The target is the sulfur carrier subunit of molybdopterin synthase from Pseudomonadota, a small protein that supplies sulfur for building the molybdenum cofactor.

Target sequence: MIRILYFASLRERLGSDGETVSDAPGSVAALRAALAARGGDWQQAFAGDQRVLVAVNQEMADDASLLKDGDEVGFFPPVTGG

The binder is an antibody Fv, numbered sequentially along each chain.

Starting sequences: VH: QVQLQESGPGLVAPSQSLSITCTVSGFSLSSSNVNWVRQPPGKGLEWLGMIRLSGSTNYNSALKSRLSISKDNSKSQVFLKMNSLHTDDTARYYCARNQYLGMGYWGQGTTLTVSS VL: DIVLTQSPASLSASVGETVTITCRASGNIGHNLAWYQQKQGKSPQLLVYYTDFLADGVPSRFSGSGSGTQYSLKINSLQPEDFGSYYCQHNYKGLSTFGGGTKLEIK

Predicted starting complex, target first:
Amino acid sequence: MIRILYFASLRERLGSDGETVSDAPGSVAALRAALAARGGDWQQAFAGDQRVLVAVNQEMADDASLLKDGDEVGFFPPVTGG
Amino acid sequence: QVQLQESGPGLVAPSQSLSITCTVSGFSLSSSNVNWVRQPPGKGLEWLGMIRLSGSTNYNSALKSRLSISKDNSKSQVFLKMNSLHTDDTARYYCARNQYLGMGYWGQGTTLTVSS
Amino acid sequence: DIVLTQSPASLSASVGETVTITCRASGNIGHNLAWYQQKQGKSPQLLVYYTDFLADGVPSRFSGSGSGTQYSLKINSLQPEDFGSYYCQHNYKGLSTFGGGTKLEIK
Repeated sequence: MIRILYFASLRERLGSDGETVSDAPGSVAALRAALAARGGDWQQAFAGDQRVLVAVNQEMADDASLLKDGDEVGFFPPVTGG
Repeated sequence: QVQLQESGPGLVAPSQSLSITCTVSGFSLSSSNVNWVRQPPGKGLEWLGMIRLSGSTNYNSALKSRLSISKDNSKSQVFLKMNSLHTDDTARYYCARNQYLGMGYWGQGTTLTVSS
Repeated sequence: DIVLTQSPASLSASVGETVTITCRASGNIGHNLAWYQQKQGKSPQLLVYYTDFLADGVPSRFSGSGSGTQYSLKINSLQPEDFGSYYCQHNYKGLSTFGGGTKLEIK
């Protein structure tokens, strides 16, 4: 189980400040792809060249970062705007 | 609500050891990183080190030989130990929880005086 | 170790003015810079993290900017509650240091 938090303008874009995902993806890349597959606002936020920043357990991470049960993943809009 | 509270001995003689406890509530130590920061009277902030949710630690390189940070998740406590105290170690000692990429939650701090 | 140099060390300003505090890092910190406010006798409070994200509850008159080794905190339209000390802090690669502080006083 992975806990996700959304920050700054990303909260408003997605209408959520966080969620729990029970199917733990193996990596940040896999999680990002799963979120994008929802379509709509999720696809716009997480697909393509969107520069949504990611932290795992309160440290900056990248798409190659592995995820395990109990991890917390934070997503942020790009530094200079959404 | 997230709360942190430091408790320590108040007054310690030089060359002895310091032990300060940070007791937390409103969050789990298995899900958050915790830092120790001190501030000498009238001076700026100095980062001492941190303990991650995993239990791994990083320390201020200038103090690393004298510092130890540990925790007990079941008791919601983080411990700071510092050996070989000098009068220069007189300061207010804070514990602070990360809010992602910054220390968003701070205790009120506890004062340590190192004096003969 | 990365050293952070804040300037100015002290600053006097009037309510309603706009001020800027700078923080220079001795090496690239990759936007991993936070700003804190500390009022006399109180614990520090996080204002800004990762260069320009405002912490929850921080008024929008505060803004951060910068990249590489050069970072700034800007306070628009100063209010009486903004006077105090300000610190920058890096948290790059699991290590951290604070800047020397800037005392902002009422003129």

The site includes nonpolar strand residues of the target (Phe7, Leu53, Phe76), a loop from Asn57 to Met60, another from Pro77 to Val79, and the helical Arg11. All structures and outcomes here are model predictions, untested by experiment. Each mutant is compared with the parent sequence, meaning the best design so far.

The first mutant has tryptophan in place of heavy-chain Leu53 and, in the light chain, arginine in place of Tyr50, tyrosine in place of Phe53 and threonine in place of Asp56. It is predicted to engage the target less tightly than the parent sequence does, and it has no reliable pose. In the parent, light-chain Tyr50 rests on the target's Leu53, Met60 and Val79, a poor setting for a charge, and light-chain Asp56 forms a salt bridge with target Arg11 that threonine cannot make. Either change could contribute.

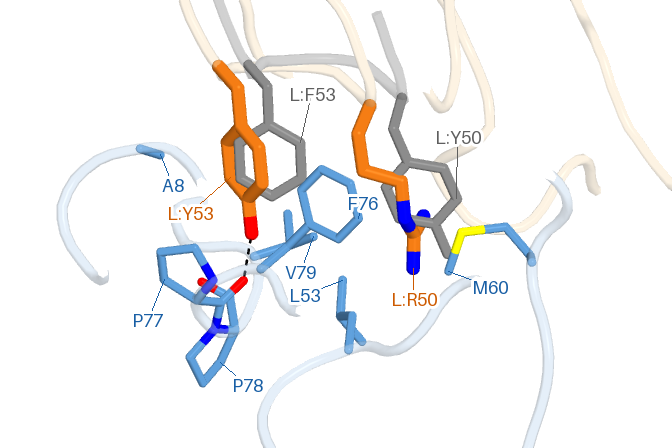
Light-chain Arg50 and Tyr53 near target Leu53, Met60, Phe76 and Val79, with old side chains gray, new ones orange and target residues blue. Each close-up shows one of several predicted models, with close polar atoms joined by dashes; the text counts only contacts that most of the models share.

Swapping in tyrosine in place of heavy-chain Arg97 and histidine in place of heavy-chain Leu101 is expected to leave a weaker binder. Its placement is uncertain. Arg97 only grazes the target, whereas Leu101 lies against target Glu59 and Met60, so a polar ring at 101 may spoil useful packing.

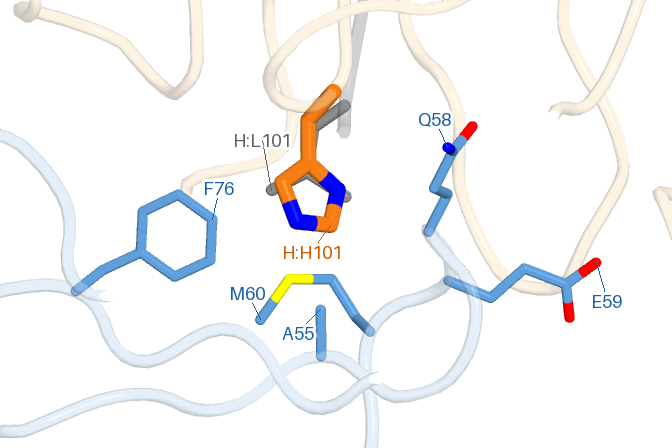
Histidine in place of heavy-chain Leu101, with target Gln58, Glu59 and Met60.

Per the model, aspartate in place of heavy-chain Asn33 with histidine in place of heavy-chain Tyr100 probably lowers affinity greatly. No dependable pose emerges. Asn33 hydrogen-bonds to the backbone of target Asn57, and aspartate would bring negative charge near target Glu59. Histidine is also smaller and more polar than Tyr100, which covers target Leu5, Phe7 and Phe76.

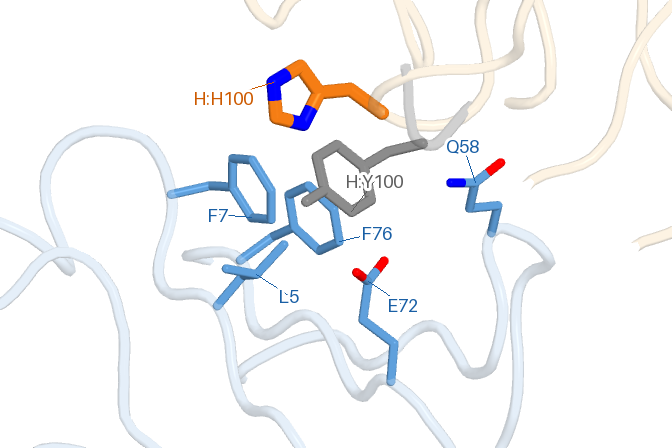
Histidine in place of heavy-chain Tyr100, overlaid on the earlier pose, with target Leu5, Phe7 and Phe76.

The mutant bearing phenylalanine in place of heavy-chain Tyr100 and histidine in place of light-chain Phe53 is predicted to engage the target far more tightly, and becomes the parent sequence. The heavy-chain ring keeps target Phe7 and Phe76 but exchanges Leu5, Gln58 and Glu72 for Ala55 and Gly74. Without a hydroxyl, it seems to settle against these small nonpolar residues. Light-chain His53 gives up target Leu53, stays on Phe76 and Pro77, and adds a hydrogen bond to the Pro77 backbone. Nearby, light-chain Asp52 gains one to the backbone of target Thr80. Either replacement, or both, may account for the gain.

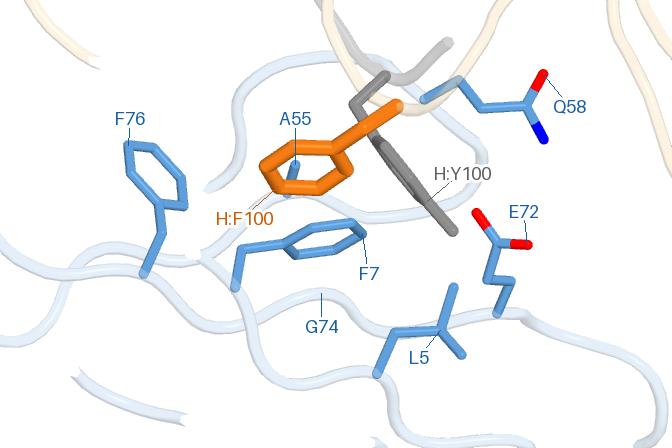
Phenylalanine in place of heavy-chain Tyr100, with target Phe7, Ala55, Gly74 and Phe76.

Introducing serine in place of Arg52, serine in place of Asn98 and leucine in place of Phe100 in the heavy chain, plus asparagine in place of light-chain Thr51, is expected to leave a much weaker binder. The model cannot place it with confidence. Serine cannot reproduce the salt bridge from Arg52 to target Glu59, and leucine lacks the flat face that Phe100 presents to the target's strands.

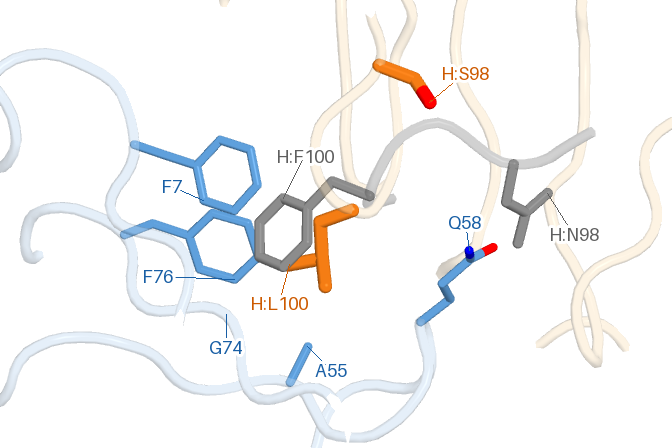
Heavy-chain Leu100 and Ser98, with target Phe7, Gln58 and Phe76.

Per the model, histidine in place of Arg52, tyrosine in place of Phe100 and isoleucine in place of Leu101 in the heavy chain, with histidine in place of light-chain Asp52, probably lower affinity sharply. The pose is again unresolved. The starting design docks with Tyr100, so that reversion is unlikely to be the whole explanation. Histidine, shorter than arginine and usually neutral, is a poor substitute as a partner for target Glu59.

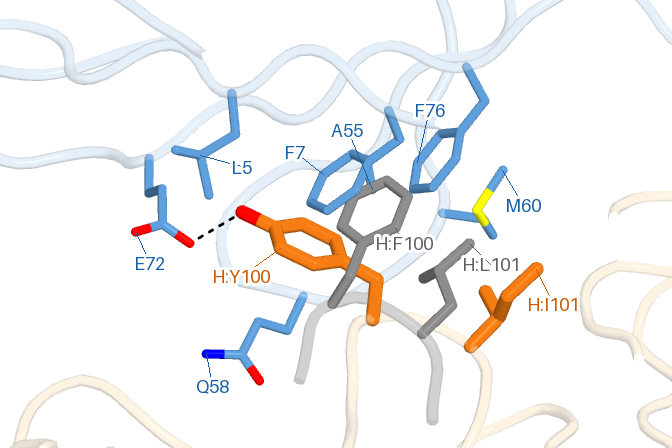
Heavy-chain Tyr100 and Ile101, with target Phe7, Gln58, Met60 and Phe76.

The mutant bearing tyrosine in place of heavy-chain Ser31 and methionine in place of light-chain Thr51 is predicted to engage the target far less tightly. The backbone hydrogen bond from position 31 to target Gln58 disappears, and the tyrosine merely brushes the surface. Met51 loses threonine's contact with target Val79, as do light-chain His31 and Tyr50, and the bond to the target's Thr80 backbone breaks. The longer side chain may disturb the fit around Val79.

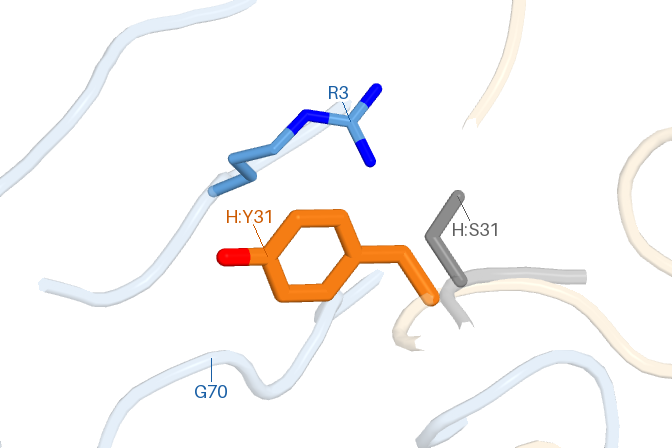
Tyrosine in place of heavy-chain Ser31, with target Arg3 and Gly70.

Swapping in serine in place of light-chain Asp52 and methionine in place of light-chain His53 is expected to leave a weaker binder. Methionine still lies on target Phe76 and Pro77, but the hydrogen bond to the Pro77 backbone is gone. Serine loses the bond to target Thr80 and hardly reaches Val79. Nonpolar contact alone apparently does not compensate along this loop.

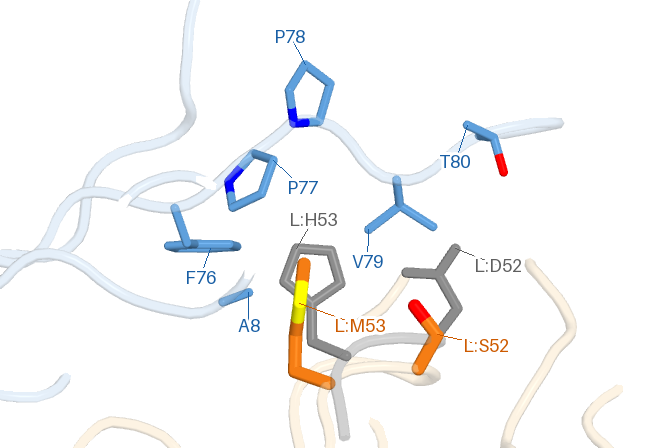
Light-chain Met53 and Ser52, with target Phe76, Pro77, Val79 and Thr80.

Per the model, asparagine in place of heavy-chain Ser31 with threonine in place of heavy-chain Arg97 probably boosts affinity, and this mutant becomes the parent sequence. The contacts do not explain why. Asn31 loses the backbone bond to target Gln58 and only skims Arg3, Gln58 and Glu72, while neither residue at 97 holds a steady contact.

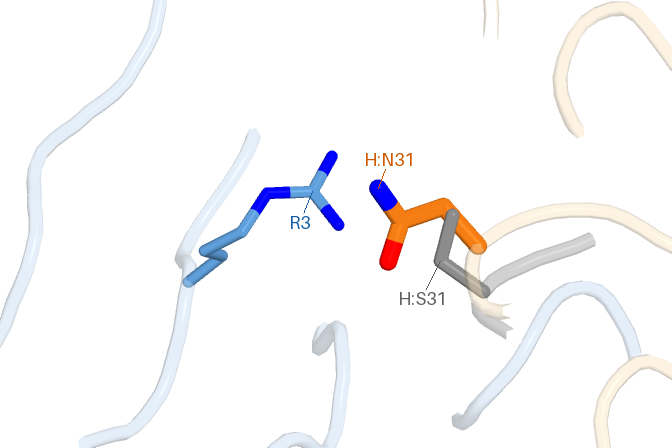
Asparagine in place of heavy-chain Ser31, with target Arg3.

The mutant bearing isoleucine in place of heavy-chain Phe100 and tyrosine in place of light-chain Thr51 is predicted to engage the target far less tightly. Isoleucine keeps target Phe7 and Phe76 but misses Ala55 and Gly74, suggesting that hydrophobicity without the ring's shape is insufficient. Tyr51 scarcely meets target Val79, and light-chain His31 loses that contact, much as with methionine at 51.

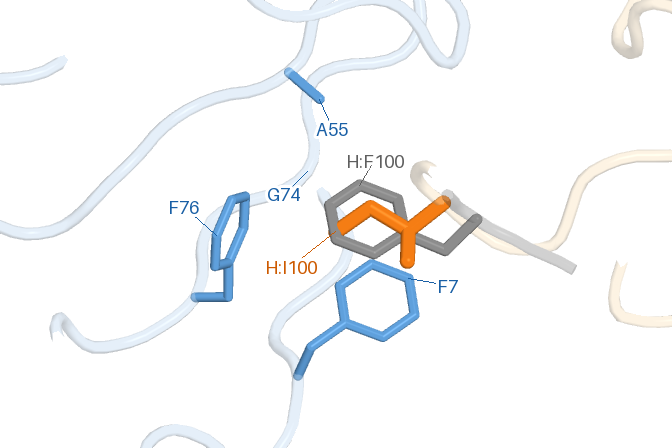
Isoleucine in place of heavy-chain Phe100, with target Phe7, Ala55, Gly74 and Phe76.

Introducing isoleucine in place of heavy-chain Leu53 and, in the light chain, threonine in place of His31, glutamate in place of Tyr50 and valine in place of Asp56 is expected to leave a much weaker binder. No trustworthy pose is found. Glutamate would put a charge where Tyr50 covers target Leu53, Met60, Phe76 and Val79, and valine cannot pair with target Arg11. Light-chain positions 50 and 56 change together, as in the first mutant, so their effects remain entangled.

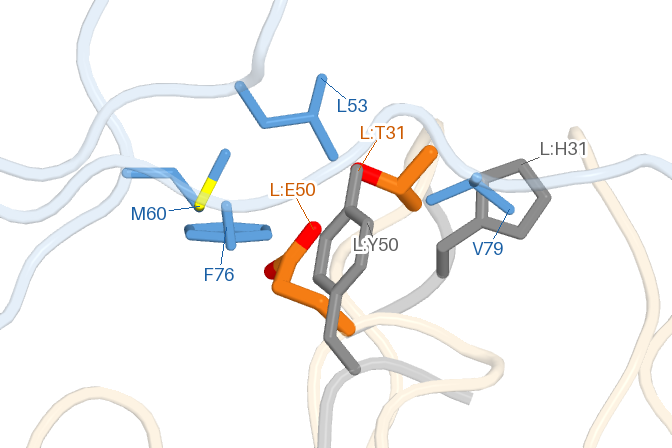
Light-chain Glu50 and Thr31, with target Leu53, Met60, Phe76 and Val79.

Per the model, glutamine in place of Asn33 and isoleucine in place of Met103 in the heavy chain, with alanine in place of Asp52 and lysine in place of Asn91 in the light chain, probably boost affinity. This mutant becomes the parent sequence. Gln33 keeps the backbone bond to target Gln58 and, being longer, trades the bond to Asn57 for one to Glu59. Ala52 stays on target Val79 without bonding to Thr80, so that bond appears dispensable. Lys91 grazes target Gln58, Ile103 makes no lasting contact, and light-chain His53 shifts from target Phe76 to Ala8. No single replacement can be credited.

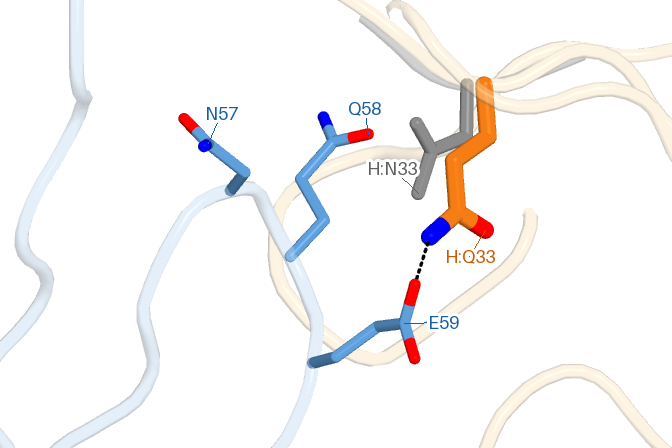
Glutamine in place of heavy-chain Asn33, with target Asn57, Gln58 and Glu59.

The mutant bearing serine in place of heavy-chain Phe100 and phenylalanine in place of light-chain Tyr92 is predicted to engage the target far less tightly. Serine retains only target Phe7, losing Ala55, Gly74 and Phe76. Position 92 loses just a glancing contact with target Met60, so the missing ring is the likelier cause.

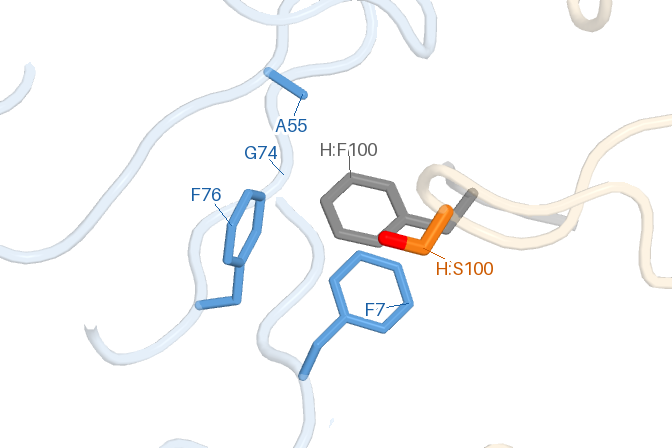
Serine in place of heavy-chain Phe100, with target Phe7, Ala55, Gly74 and Phe76.

Swapping in isoleucine in place of heavy-chain Phe100 and tyrosine in place of light-chain Ala52 is expected to leave a much weaker binder. Tyrosine, like alanine, rests on target Val79. Isoleucine again misses target Ala55 and Gly74, and neighboring Leu101 slips from target Gln58 toward Met60. Seeing the same outcome with a different accompanying replacement points toward position 100.

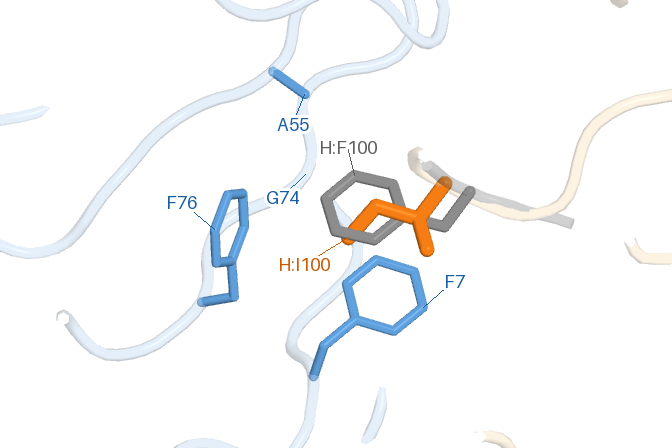
Isoleucine in place of heavy-chain Phe100, beside target Phe7, Ala55, Gly74 and Phe76.

Per the model, serine in place of Asn31, proline in place of Leu53, serine in place of Asn58 and valine in place of Phe100, all in the heavy chain, probably lower affinity greatly. Position 31 stays peripheral, proline preserves the contact with target Asn57, and position 58 remains off the interface. Valine, like isoleucine, reaches target Phe7 and Phe76 but not Ala55 or Gly74, which is the most evident loss.

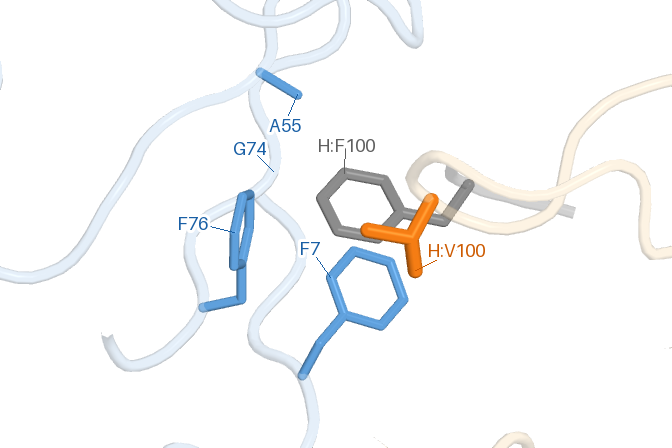
Valine in place of heavy-chain Phe100, with target Phe7, Ala55, Gly74 and Phe76.

The mutant bearing tyrosine in place of heavy-chain Asn98 and phenylalanine in place of light-chain Tyr49 is predicted to engage the target far less tightly. The contacts offer no explanation: position 98 still lies against target Gln58, Phe49 makes fuller contact with target Phe7, and light-chain Lys91 gains a hydrogen bond to the Gln58 backbone. Added contacts need not mean a better design.

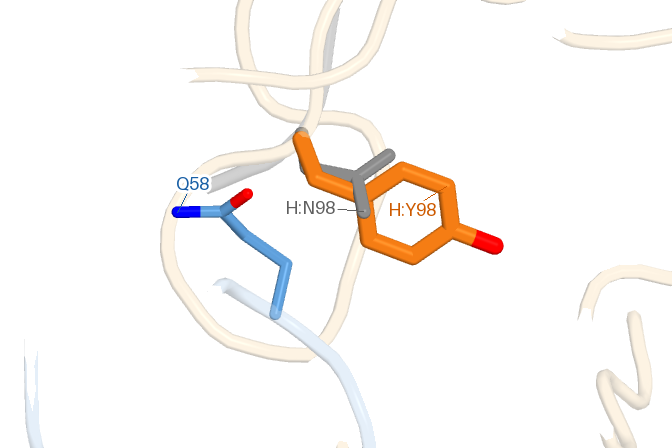
Tyrosine in place of heavy-chain Asn98, with target Gln58.

Introducing valine in place of Gln33 and asparagine in place of Phe100 in the heavy chain, with asparagine in place of Lys91 and phenylalanine in place of Tyr92 in the light chain, is expected to leave a much weaker binder. Valine keeps the backbone bond to target Gln58 but cannot hydrogen-bond to Glu59, and heavy-chain Ser32 loses its bond to Gln58. Asn100 sets a polar amide against target Phe7 and Phe76 while missing Ala55 and Gly74. Both light-chain positions lose their faint contacts.

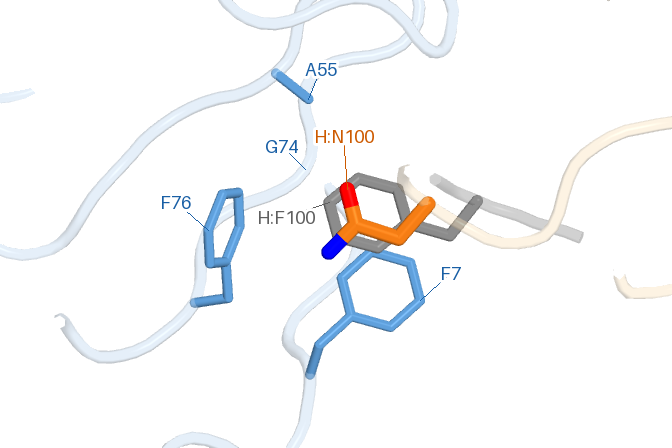
Asparagine in place of heavy-chain Phe100, with target Phe7, Ala55, Gly74 and Phe76.

The best design overall is the twelfth mutant, which carries heavy-chain Asn31, Gln33, Thr97, Phe100 and Ile103 and light-chain Ala52, His53 and Lys91. It is predicted to bind far better than the starting design, and its interface is modelled with confidence.

Final sequences: VH: QVQLQESGPGLVAPSQSLSITCTVSGFSLSNSQVNWVRQPPGKGLEWLGMIRLSGSTNYNSALKSRLSISKDNSKSQVFLKMNSLHTDDTARYYCATNQFLGIGYWGQGTTLTVSS VL: DIVLTQSPASLSASVGETVTITCRASGNIGHNLAWYQQKQGKSPQLLVYYTAHLADGVPSRFSGSGSGTQYSLKINSLQPEDFGSYYCQHKYKGLSTFGGGTKLEIK

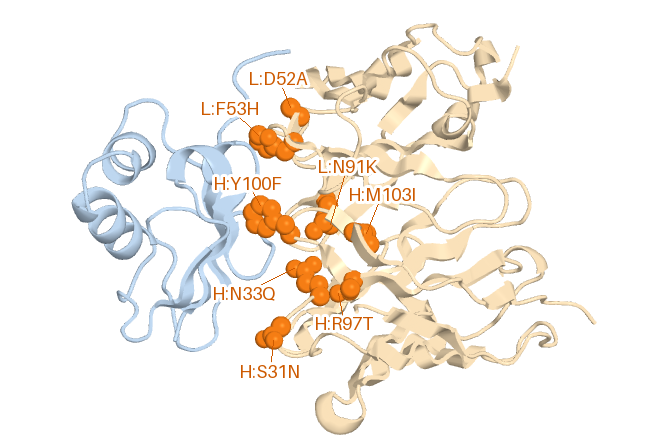
The final complex, with the target pale blue, the binder pale orange and side chains that differ from the start as orange spheres.

The predictions favor, most consistently, phenylalanine at heavy-chain 100, covering target Phe7, Ala55, Gly74 and Phe76, with leucine beside it at 101. Every mutant that gives up this phenylalanine fares much worse, though always with other replacements present. At the target's Asn57 to Glu59 loop, they favor polar partners from the heavy chain: Ser32, Gln33, Asn98 and the positively charged Arg52.

In the light chain, the favored arrangement is an aromatic Tyr50 over target Leu53, Met60, Phe76 and Val79, compact Thr51 and Ala52 against Val79, His53 hydrogen-bonded to the Pro77 backbone, and an acidic Asp56 facing Arg11. On this evidence, which comes entirely from combined replacements, the things to avoid are aliphatic or polar substitutes at heavy-chain 100, charge at light-chain 50, bulk at light-chain 51, and loss of the salt bridges to target Glu59 and Arg11.